Designing a helical minibinder against the PEP-CTERM protein-sorting domain-containing protein of Sphingomonas metalli

Target, possibly one domain of the full protein: MATAAVAAVASAPAAAATQFTVNSAASNIQVSNKTCLGNCNVTASLATFSPFSLNVGQSTEFNFANFVFTGTGVGSANVSATLAFSDPFATATTAGTVGYLTFFGALTGGALNWSTGTQTLTASNGASFSVRFNDLVGVTGGRATSTVTVRLLAAAVPEPATWGMMLLGFGMVAGAARYRRAKTNVTYA
Starting binder, 64 residues: DAEELLEELKQGLEALKKMKGDPKKYKVMFKVLKHAFKRFPSDDPLYKKLKEQFKEIEEELKNQ

A model of the two together, with the target as the first chain:
Amino acid sequence: MATAAVAAVASAPAAAATQFTVNSAASNIQVSNKTCLGNCNVTASLATFSPFSLNVGQSTEFNFANFVFTGTGVGSANVSATLAFSDPFATATTAGTVGYLTFFGALTGGALNWSTGTQTLTASNGASFSVRFNDLVGVTGGRATSTVTVRLLAAAVPEPATWGMMLLGFGMVAGAARYRRAKTNVTYA
Amino acid sequence: DAEELLEELKQGLEALKKMKGDPKKYKVMFKVLKHAFKRFPSDDPLYKKLKEQFKEIEEELKNQ
């Protein structure tokens, strides 16, 4: 009777993926120190984020920020970016530079360089993962979308409370039988 | 259209030269112009002149 339950417990941690949730409110993209020869401008906004899951060694690429170009001319700007995760809790920051040629809001060419390469983060729960803000090269059209690549390097270490709950669970089963006899009457259902 | 593209490339090359004091902007604008010259080849004498100026800048970057 009890043998089937024991087998199911033994395999669950290896099958569990780590879920990633972006905290949009704590994330940011800013464009500053704009220059333009002509009459041009660039603005940026965060993409819409969806949760995703990774097993150790897996990676995913997702949209981070949308850049909009207007007017006509030759422009450049500095970029700063923050990507915050609410789970696993960690934050990556970077700075970058955008350059573009635009004609009535249509890019003849654009590029985005980030100052950082792949960053390794350790989240508060002990999970380790890498983040890379991806460069854009040779983009055309009226909009450009920058992406981020995330790779899970190590899963979270079970919290001391989790180990305590396992030990407490065994102790509570034995202790609950003894505790119910010593402390209180049978509870009426 | 072709005439405006050449004027935009000319302005782009002038902007690149003015950005030498800002290495990060210089590098990104160099990438922009490299792709623009590649995408829009022309037999126009002005295009050839501008491309020669761009090649000189490219050679300077290789020697760093």

The site is mostly β-strand: target residues 72-76, 96-103 and 108-114, plus L37, N78 and V137, with nearby loop residues such as S115 and T140. It mixes glycines, small polar side chains (T97, T108, N113) and a few greasy ones (V74, L101, F103). The binder covers it with helices 1 and 2. Every gain, loss or null result below, like every structure, is a computed estimate and not a measurement. Each step is compared with the best design so far, "the reference".

1. The step is L9K/Q11I/V28I/L33N. In helix 1, L9 has no lasting target contact and Q11 only grazes L37 and V74. In helix 2, V28 lies against T97, V98, G99 and A111, while L33 brushes L101. It would seem that L9K/Q11I/V28I/L33N leaves predicted affinity for the target much lower, so the reference stays. The model settles on no trustworthy placement, so there are no new contacts to read. Swapping two leucines for polar residues may contribute, but the four changes can't be separated.

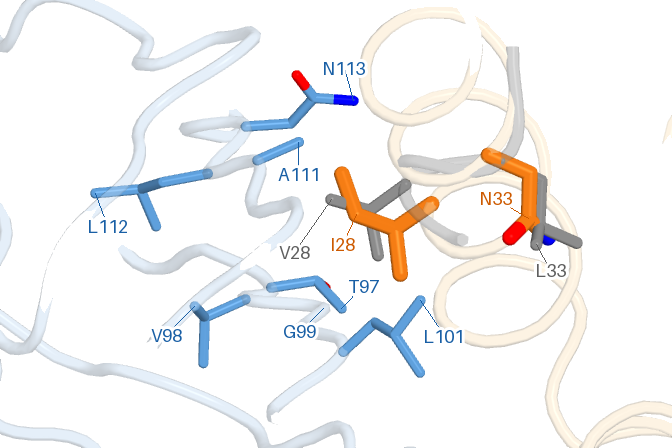
Close-up of V28I and L33N, with the old side chains gray, the new ones orange and target residues including T97, G99, L101 and A111 blue. Throughout, dashed lines are the polar contacts of just the one model drawn; some don't hold up in repeat predictions, and the text doesn't count them.

2. Next is V28T/H35V, both in helix 2. V28 has the contacts just described, and H35 rests on G138. Here V28T/H35V is predicted to lower binding sharply, and the reference is kept. Yet T28 still touches T97, V98 and A111 and adds a hydrogen bond to N113, while V35 stays on G138. The contacts don't explain a drop this large.

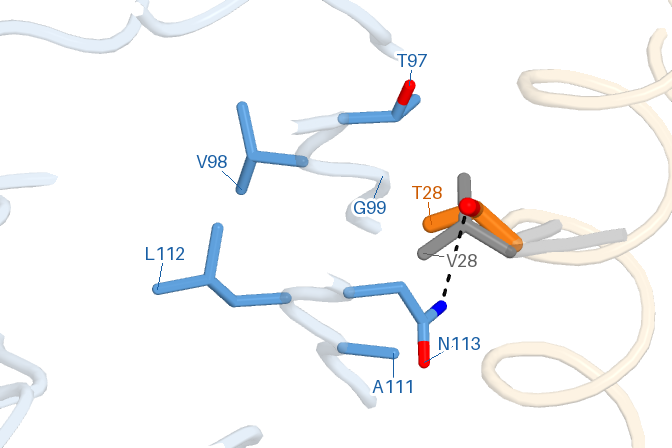
Close-up of V28T beside target residues T97, V98, G99, A111, L112 and N113.

3. This step is E4D/E8R/M29L/R39L. E4 sits against F103. E8, also in helix 1, touches L101 and hydrogen-bonds to T108 and to the backbone of T102. In helix 2, M29 meets V74 and G99, and R39 meets T140. With E4D/E8R/M29L/R39L in place, binding to the target is predicted to be weaker than for the reference, which stands. D4 keeps F103, but R8 trades its hydrogen bonds for contact with T72, L101 and F103. L29 shifts to S76, and L39 only skims T140. Losing the acid's hydrogen bonds at 8 is a plausible cause, though not an isolated one.

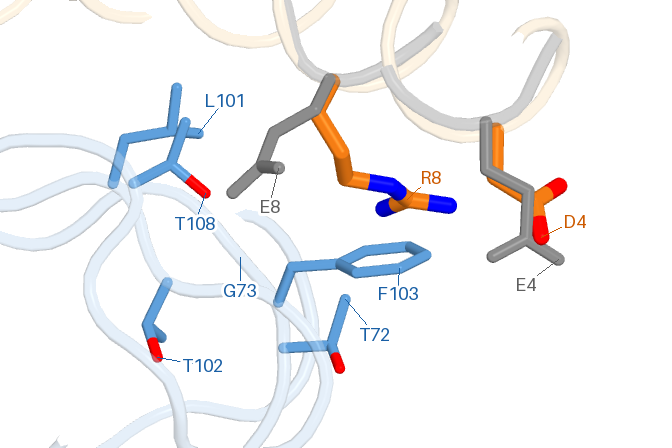
Close-up of E8R and E4D beside target residues T72, G73, L101, T102, F103 and T108.

4. The substitutions are E8I/L9I/K31R/L61Y. E8 and L9 are as described above, K31 in helix 2 contacts and hydrogen-bonds N113, and L61 in helix 3 is away from the target. Introduced into the reference, E8I/L9I/K31R/L61Y is predicted to produce a loss in binding to the target, and the reference remains. I8 touches T72 and L101 without any hydrogen bond. R31 keeps N113 and adds V137 and a salt bridge to D135, while Y61 still touches nothing. Contacts from A15 to V74 and from M29 to G99 disappear. The new salt bridge apparently doesn't make up for what is lost.

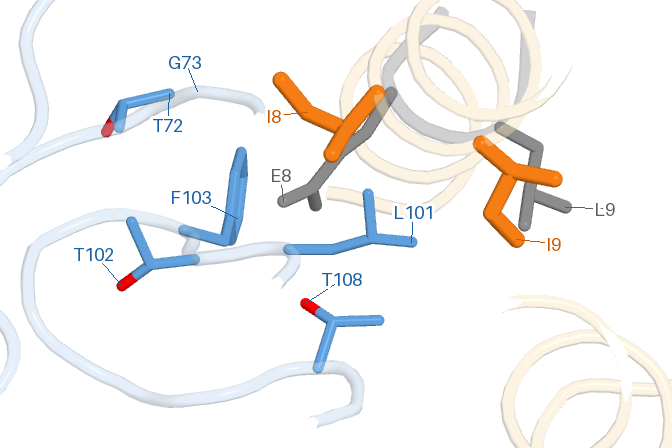
Close-up of E8I and L9I beside target residues T72, G73, L101, T102, F103 and T108.

5. Step 2's pair returns with two additions: V28T/K31Q/H35V/K38E, all in helix 2. V28, K31 and H35 have the contacts already given, and K38 has none. Should V28T/K31Q/H35V/K38E be adopted, the target is predicted to be held more tightly, so this becomes the new reference. T28 again gains its hydrogen bond to N113. Q31 also hydrogen-bonds N113 and now lies on V137, V35 spreads over G109, G138 and T140, and A36 reaches T108. Compared with step 2, the difference must come from K31Q, K38E or both. Removing two positive charges may help, but the contacts don't settle it.

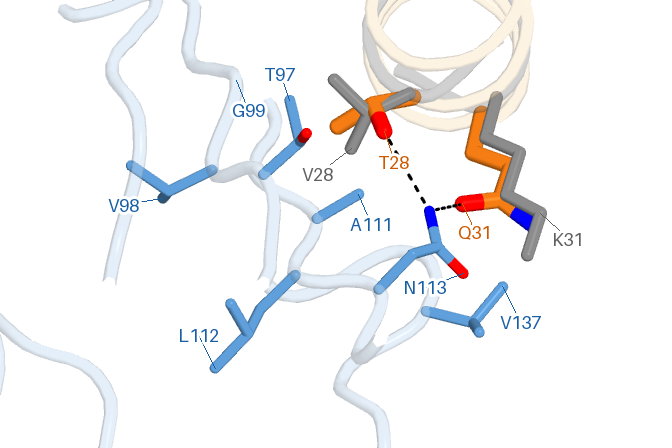
Close-up of V28T and K31Q beside target residues T97, V98, G99, A111, L112, N113 and V137.

6. Now E8I/A15T, both in helix 1. In the current reference E8 touches L101 and F103 and hydrogen-bonds T108, while A15 just grazes V74. The binder bearing E8I/A15T is predicted to engage the target far less tightly than the reference does, and the reference is unchanged. I8 keeps L101 and F103 and adds G73, but loses T108. T15 only grazes L37. The missing hydrogen bond at 8 is the likelier reason, since A15 did little to begin with.

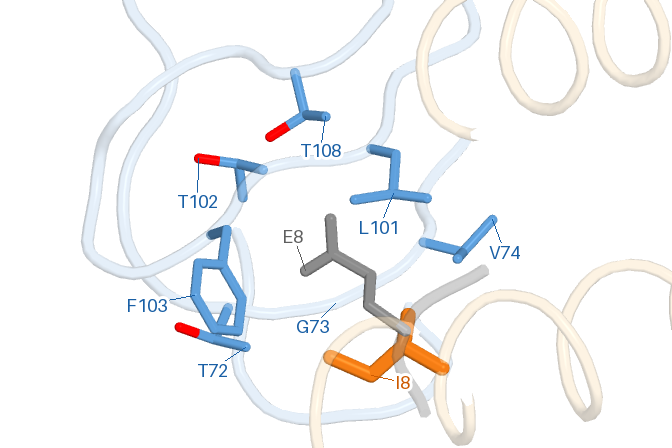
Close-up of E8I beside target residues T72, G73, V74, L101, T102, F103 and T108.

7. The step is A15L/K25E/V32T/R39Q. A15 grazes V74, and K25 skims N33, S76 and T97. V32, in the middle of helix 2, covers G99, Y100, L101, G109, G110 and A111. R39 contacts and hydrogen-bonds T140. It would seem that A15L/K25E/V32T/R39Q leaves predicted affinity for the target much lower, and the reference holds. L15 gains L37 and V74, E25 hydrogen-bonds S76, and Q39 bonds to the backbone of T108. T32 bonds to the backbone of G99 and A111 but no longer touches L101. A polar side chain in the most buried-looking spot may be costly, though four changes are mixed here.

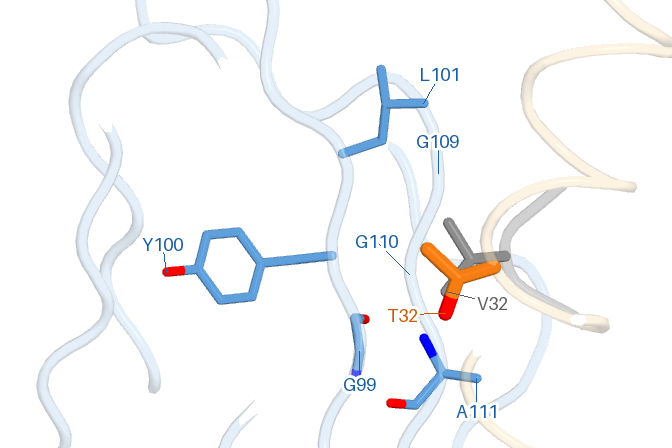
Close-up of V32T beside target residues G99, Y100, L101, G109, G110 and A111.

8. Here the set is E8I/K24E/Q31R/V35H. E8 is as in step 6, K24 in helix 2 just reaches T97, Q31 bonds N113 and lies on V137, and V35 covers G109, G138 and T140. Here E8I/K24E/Q31R/V35H is predicted to lower binding sharply, so the reference stays. I8 again lacks the bond to T108, and E24 still only grazes T97. R31 regains the salt bridge to D135, H35 moves to V137 and G138, and A36 lets go of T108. As in step 4, the salt bridge comes without a net benefit.

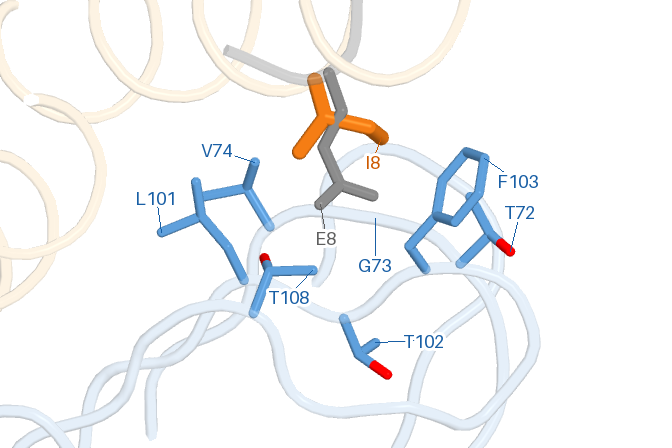
Close-up of E8I beside target residues T72, G73, V74, L101, T102, F103 and T108.

9. The substitutions are E8A/V35F/A36V/R39T. E8, V35 and R39 have the contacts listed above, and A36 sits on T108. With E8A/V35F/A36V/R39T in place, binding to the target is predicted to be weaker than for the reference, which is retained. A8 keeps L101 and F103 but not the bond to T108. F35 and V36 hold the same neighbors as before, T39 touches nothing, and V32 loses L101. The lost polar contacts at 8 and 39 are reasonable suspects.

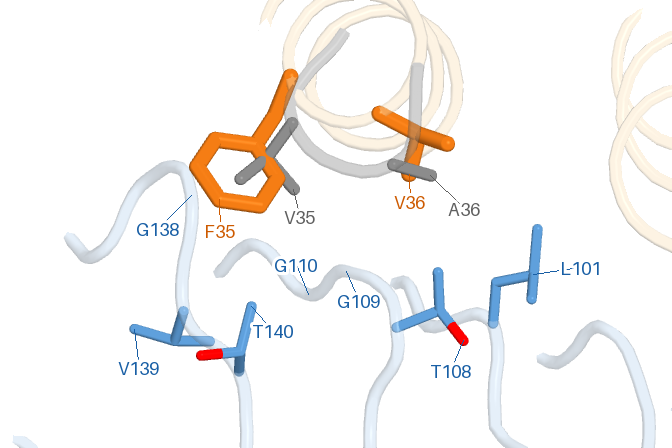
Close-up of V35F and A36V beside target residues L101, T108, G109, G110, G138, V139 and T140.

10. Two substitutions, L5I/K24L. L5 in helix 1 lightly touches F103 and T108, and K24 just reaches T97. Introduced into the reference, L5I/K24L is predicted to produce a gain in binding to the target, and it becomes the new reference. L24 now lies across G96, T97, N113 and S115, and I5 sits firmly on F103. E8 adds a hydrogen bond to the backbone of G73 and K27 reaches N113, while R39 lets go of T140. The much wider contact at 24 is the likeliest source, but L5I came with it.

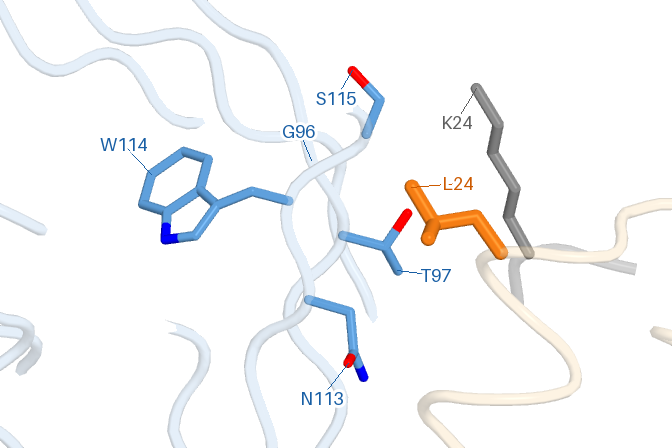
Close-up of K24L beside target residues G96, T97, N113, W114 and S115.

11. Step 11 is A2L/L9I, in helix 1. A2 has no target contact and L9 only brushes L101. Should A2L/L9I be adopted, the target is predicted to be held more weakly, so the reference stands. Neither new residue changes its own contacts, but E8 loses T108, Q11 loses L37 and M29 swaps V74 for G75. The effect looks indirect, and the contacts don't show how it arises.

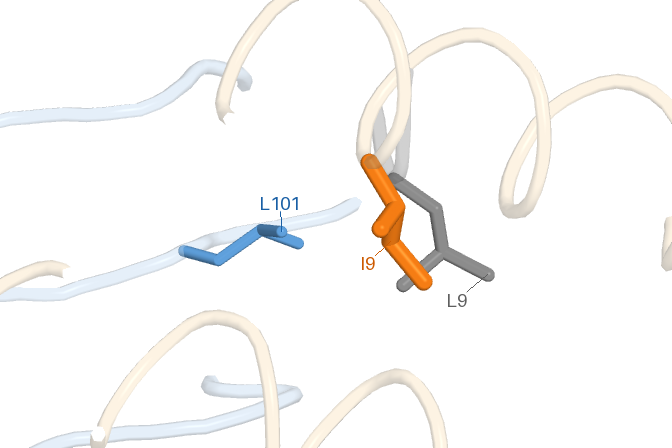
Close-up of L9I beside target residue L101.

12. Now Q11N/E60K. Q11 lies on L37, and E60 in helix 3 is clear of the target. The binder bearing Q11N/E60K is predicted to engage the target about as tightly as the reference does, and the reference is kept. N11 still covers L37, K60 touches nothing, and E8 drops its bond to the G73 backbone. Asparagine is simply a shorter version of the same amide, which fits a null result.

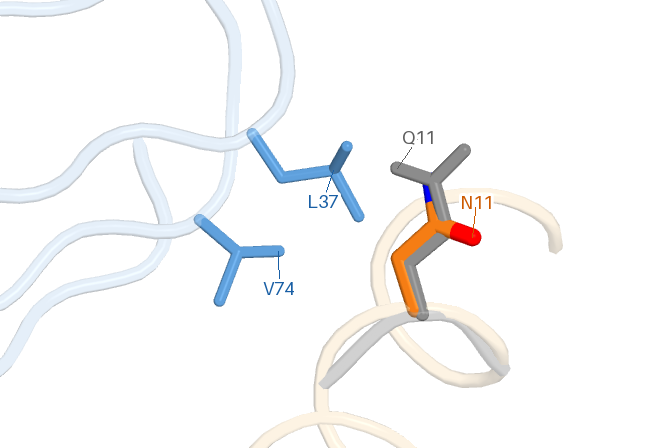
Close-up of Q11N beside target residues L37 and V74.

13. The pair is D1M/L24M. D1, before helix 1, grazes F103, and L24 covers G96, T97, N113 and S115. It would seem that D1M/L24M leaves predicted affinity for the target roughly where it was, and the reference is not replaced. M1 touches nothing. M24 keeps N113 and S115 but gives up G96 and T97. One greasy side chain of similar size probably stands in for another.

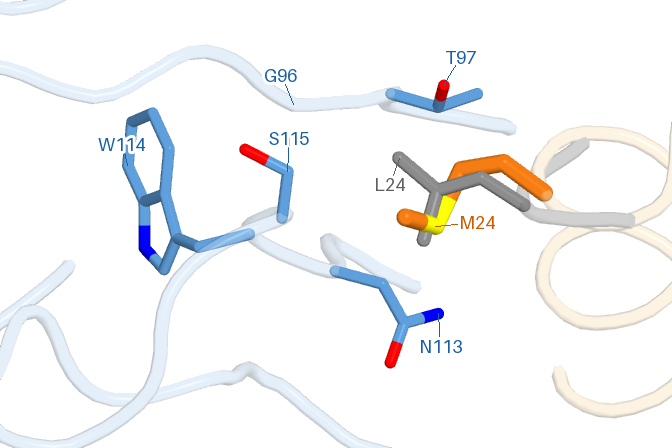
Close-up of L24M beside target residues G96, T97, N113, W114 and S115.

14. The set is I5S/L9E/L24G/L33N. I5 sits on F103, L9 brushes L101, L24 has its four neighbors, and L33 lies on L101. Here I5S/L9E/L24G/L33N is predicted to lower binding sharply, and the reference remains. S5, E9 and N33 touch nothing, and G24 only skims T97. E4 also leaves F103, and E8 loses both hydrogen bonds. Four greasy side chains vanish at once, which probably explains the drop as a group.

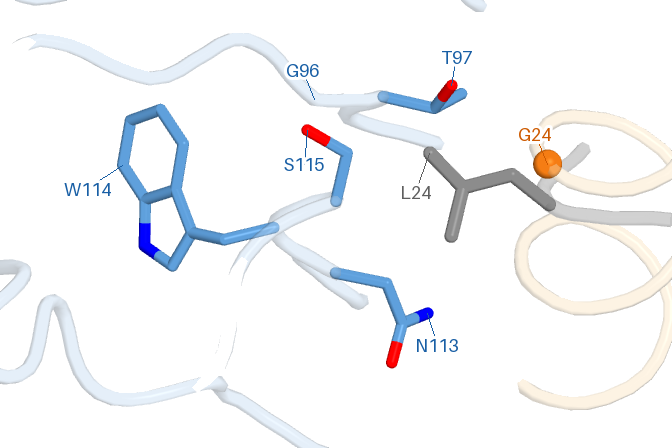
Close-up of L24G beside target residues G96, T97, N113, W114 and S115.

15. Next, E8S/Q31F. E8 touches L101 and hydrogen-bonds T108 and the G73 backbone, while Q31 bonds N113 and lies on V137. With E8S/Q31F in place, binding to the target is predicted to be much weaker than for the reference, which stays. S8 keeps only L101 and F31 only V137, and L33 comes off L101. Both positions lose their hydrogen bonds, a likely shared cause.

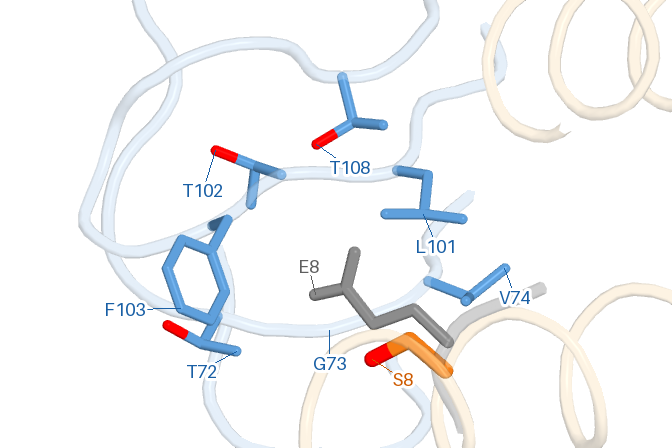
Close-up of E8S beside target residues T72, G73, V74, L101, T102, F103 and T108.

16. The substitutions are E3Q/E8L/K17E/A36V. E3 and K17 in helix 1 have no target contact, E8 is as in step 15, and A36 sits on T108. Introduced into the reference, E3Q/E8L/K17E/A36V is predicted to produce no clear net change in binding to the target, so the reference is retained. L8 gives up both hydrogen bonds but covers T72, G73, V74 and L101. V36 adds L101 to T108, and Q3 and E17 still touch nothing. Wider greasy contact may offset the lost bonds.

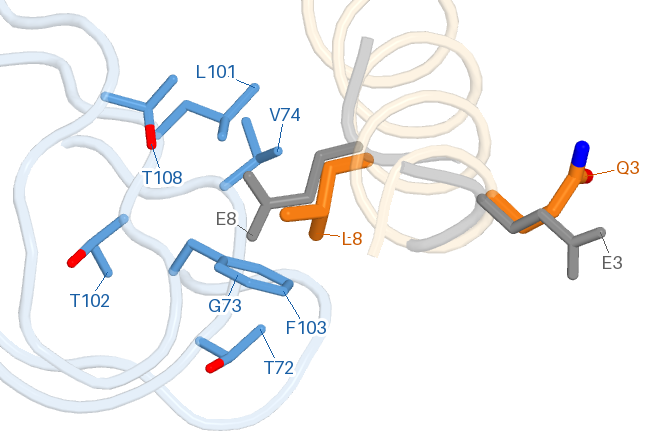
Close-up of E8L and E3Q beside target residues T72, G73, V74, L101, T102, F103 and T108.

17. The step is L24A/K25L/A36K/R39M, all in helix 2. L24 has its four neighbors, K25 lies on T97, A36 on T108, and R39 grazes T140. Should L24A/K25L/A36K/R39M be adopted, the target is predicted to be held far more weakly, and the reference is unchanged. A24 keeps only a hydrogen bond from its own backbone to T97. L25 adds A77, K36 touches L101 and bonds to the T108 backbone, and M39 touches nothing. The small alanine at 24 gives up most of that contact, a likely part of the loss.

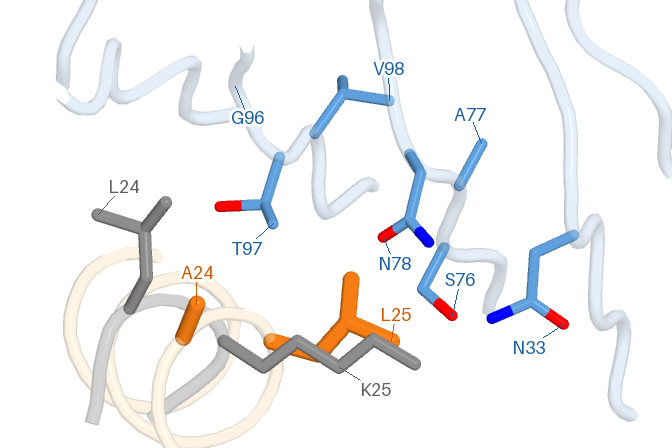
Close-up of K25L and L24A beside target residues N33, S76, A77, N78, G96, T97 and V98.

The best design overall is the one from step 10, predicted to bind better than the start. It carries L5I, K24L, V28T, K31Q, H35V and K38E.

Final binder: DAEEILEELKQGLEALKKMKGDPLKYKTMFQVLKVAFERFPSDDPLYKKLKEQFKEIEEELKNQ

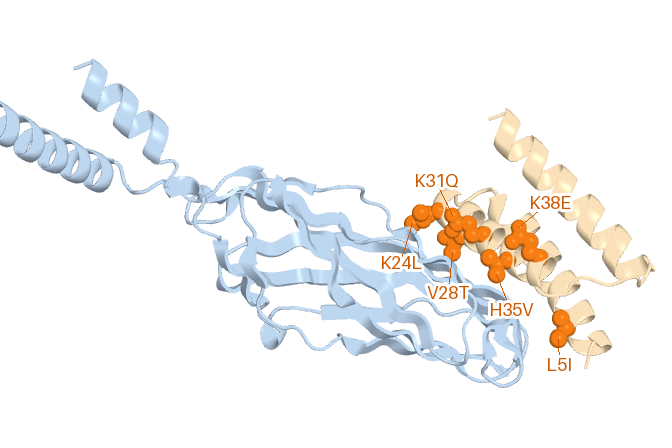
The whole final complex, with the target pale blue, the binder pale orange and the side chains that differ from the start shown as orange spheres.

What does this target want? The predictions favor a greasy, fairly long side chain at 24, over G96, T97, N113 and S115: leucine and methionine do about equally well, while glutamate, glycine and alanine appear only in losing sets. They favor isoleucine at 5 against F103, and valine at 32 over the glycine-rich strands. Leucine at 33 looks worth keeping, since both sets with asparagine there fall sharply. At 28 and 31, threonine and glutamine suit N113, but threonine's value depends on its companions, as steps 2 and 5 show. Valine at 35 belongs to the same winning set, and histidine or phenylalanine there appears only in losing ones. At 8, glutamate is the safest choice: arginine, isoleucine, alanine and serine all sit in losing sets, and only leucine, in company, holds even. Avoid polar residues where the binder meets L101 and F103 without a hydrogen bond in return, avoid trimming position 24, and don't count on a salt bridge to D135. Leave L9 alone too, even though it hardly touches the target.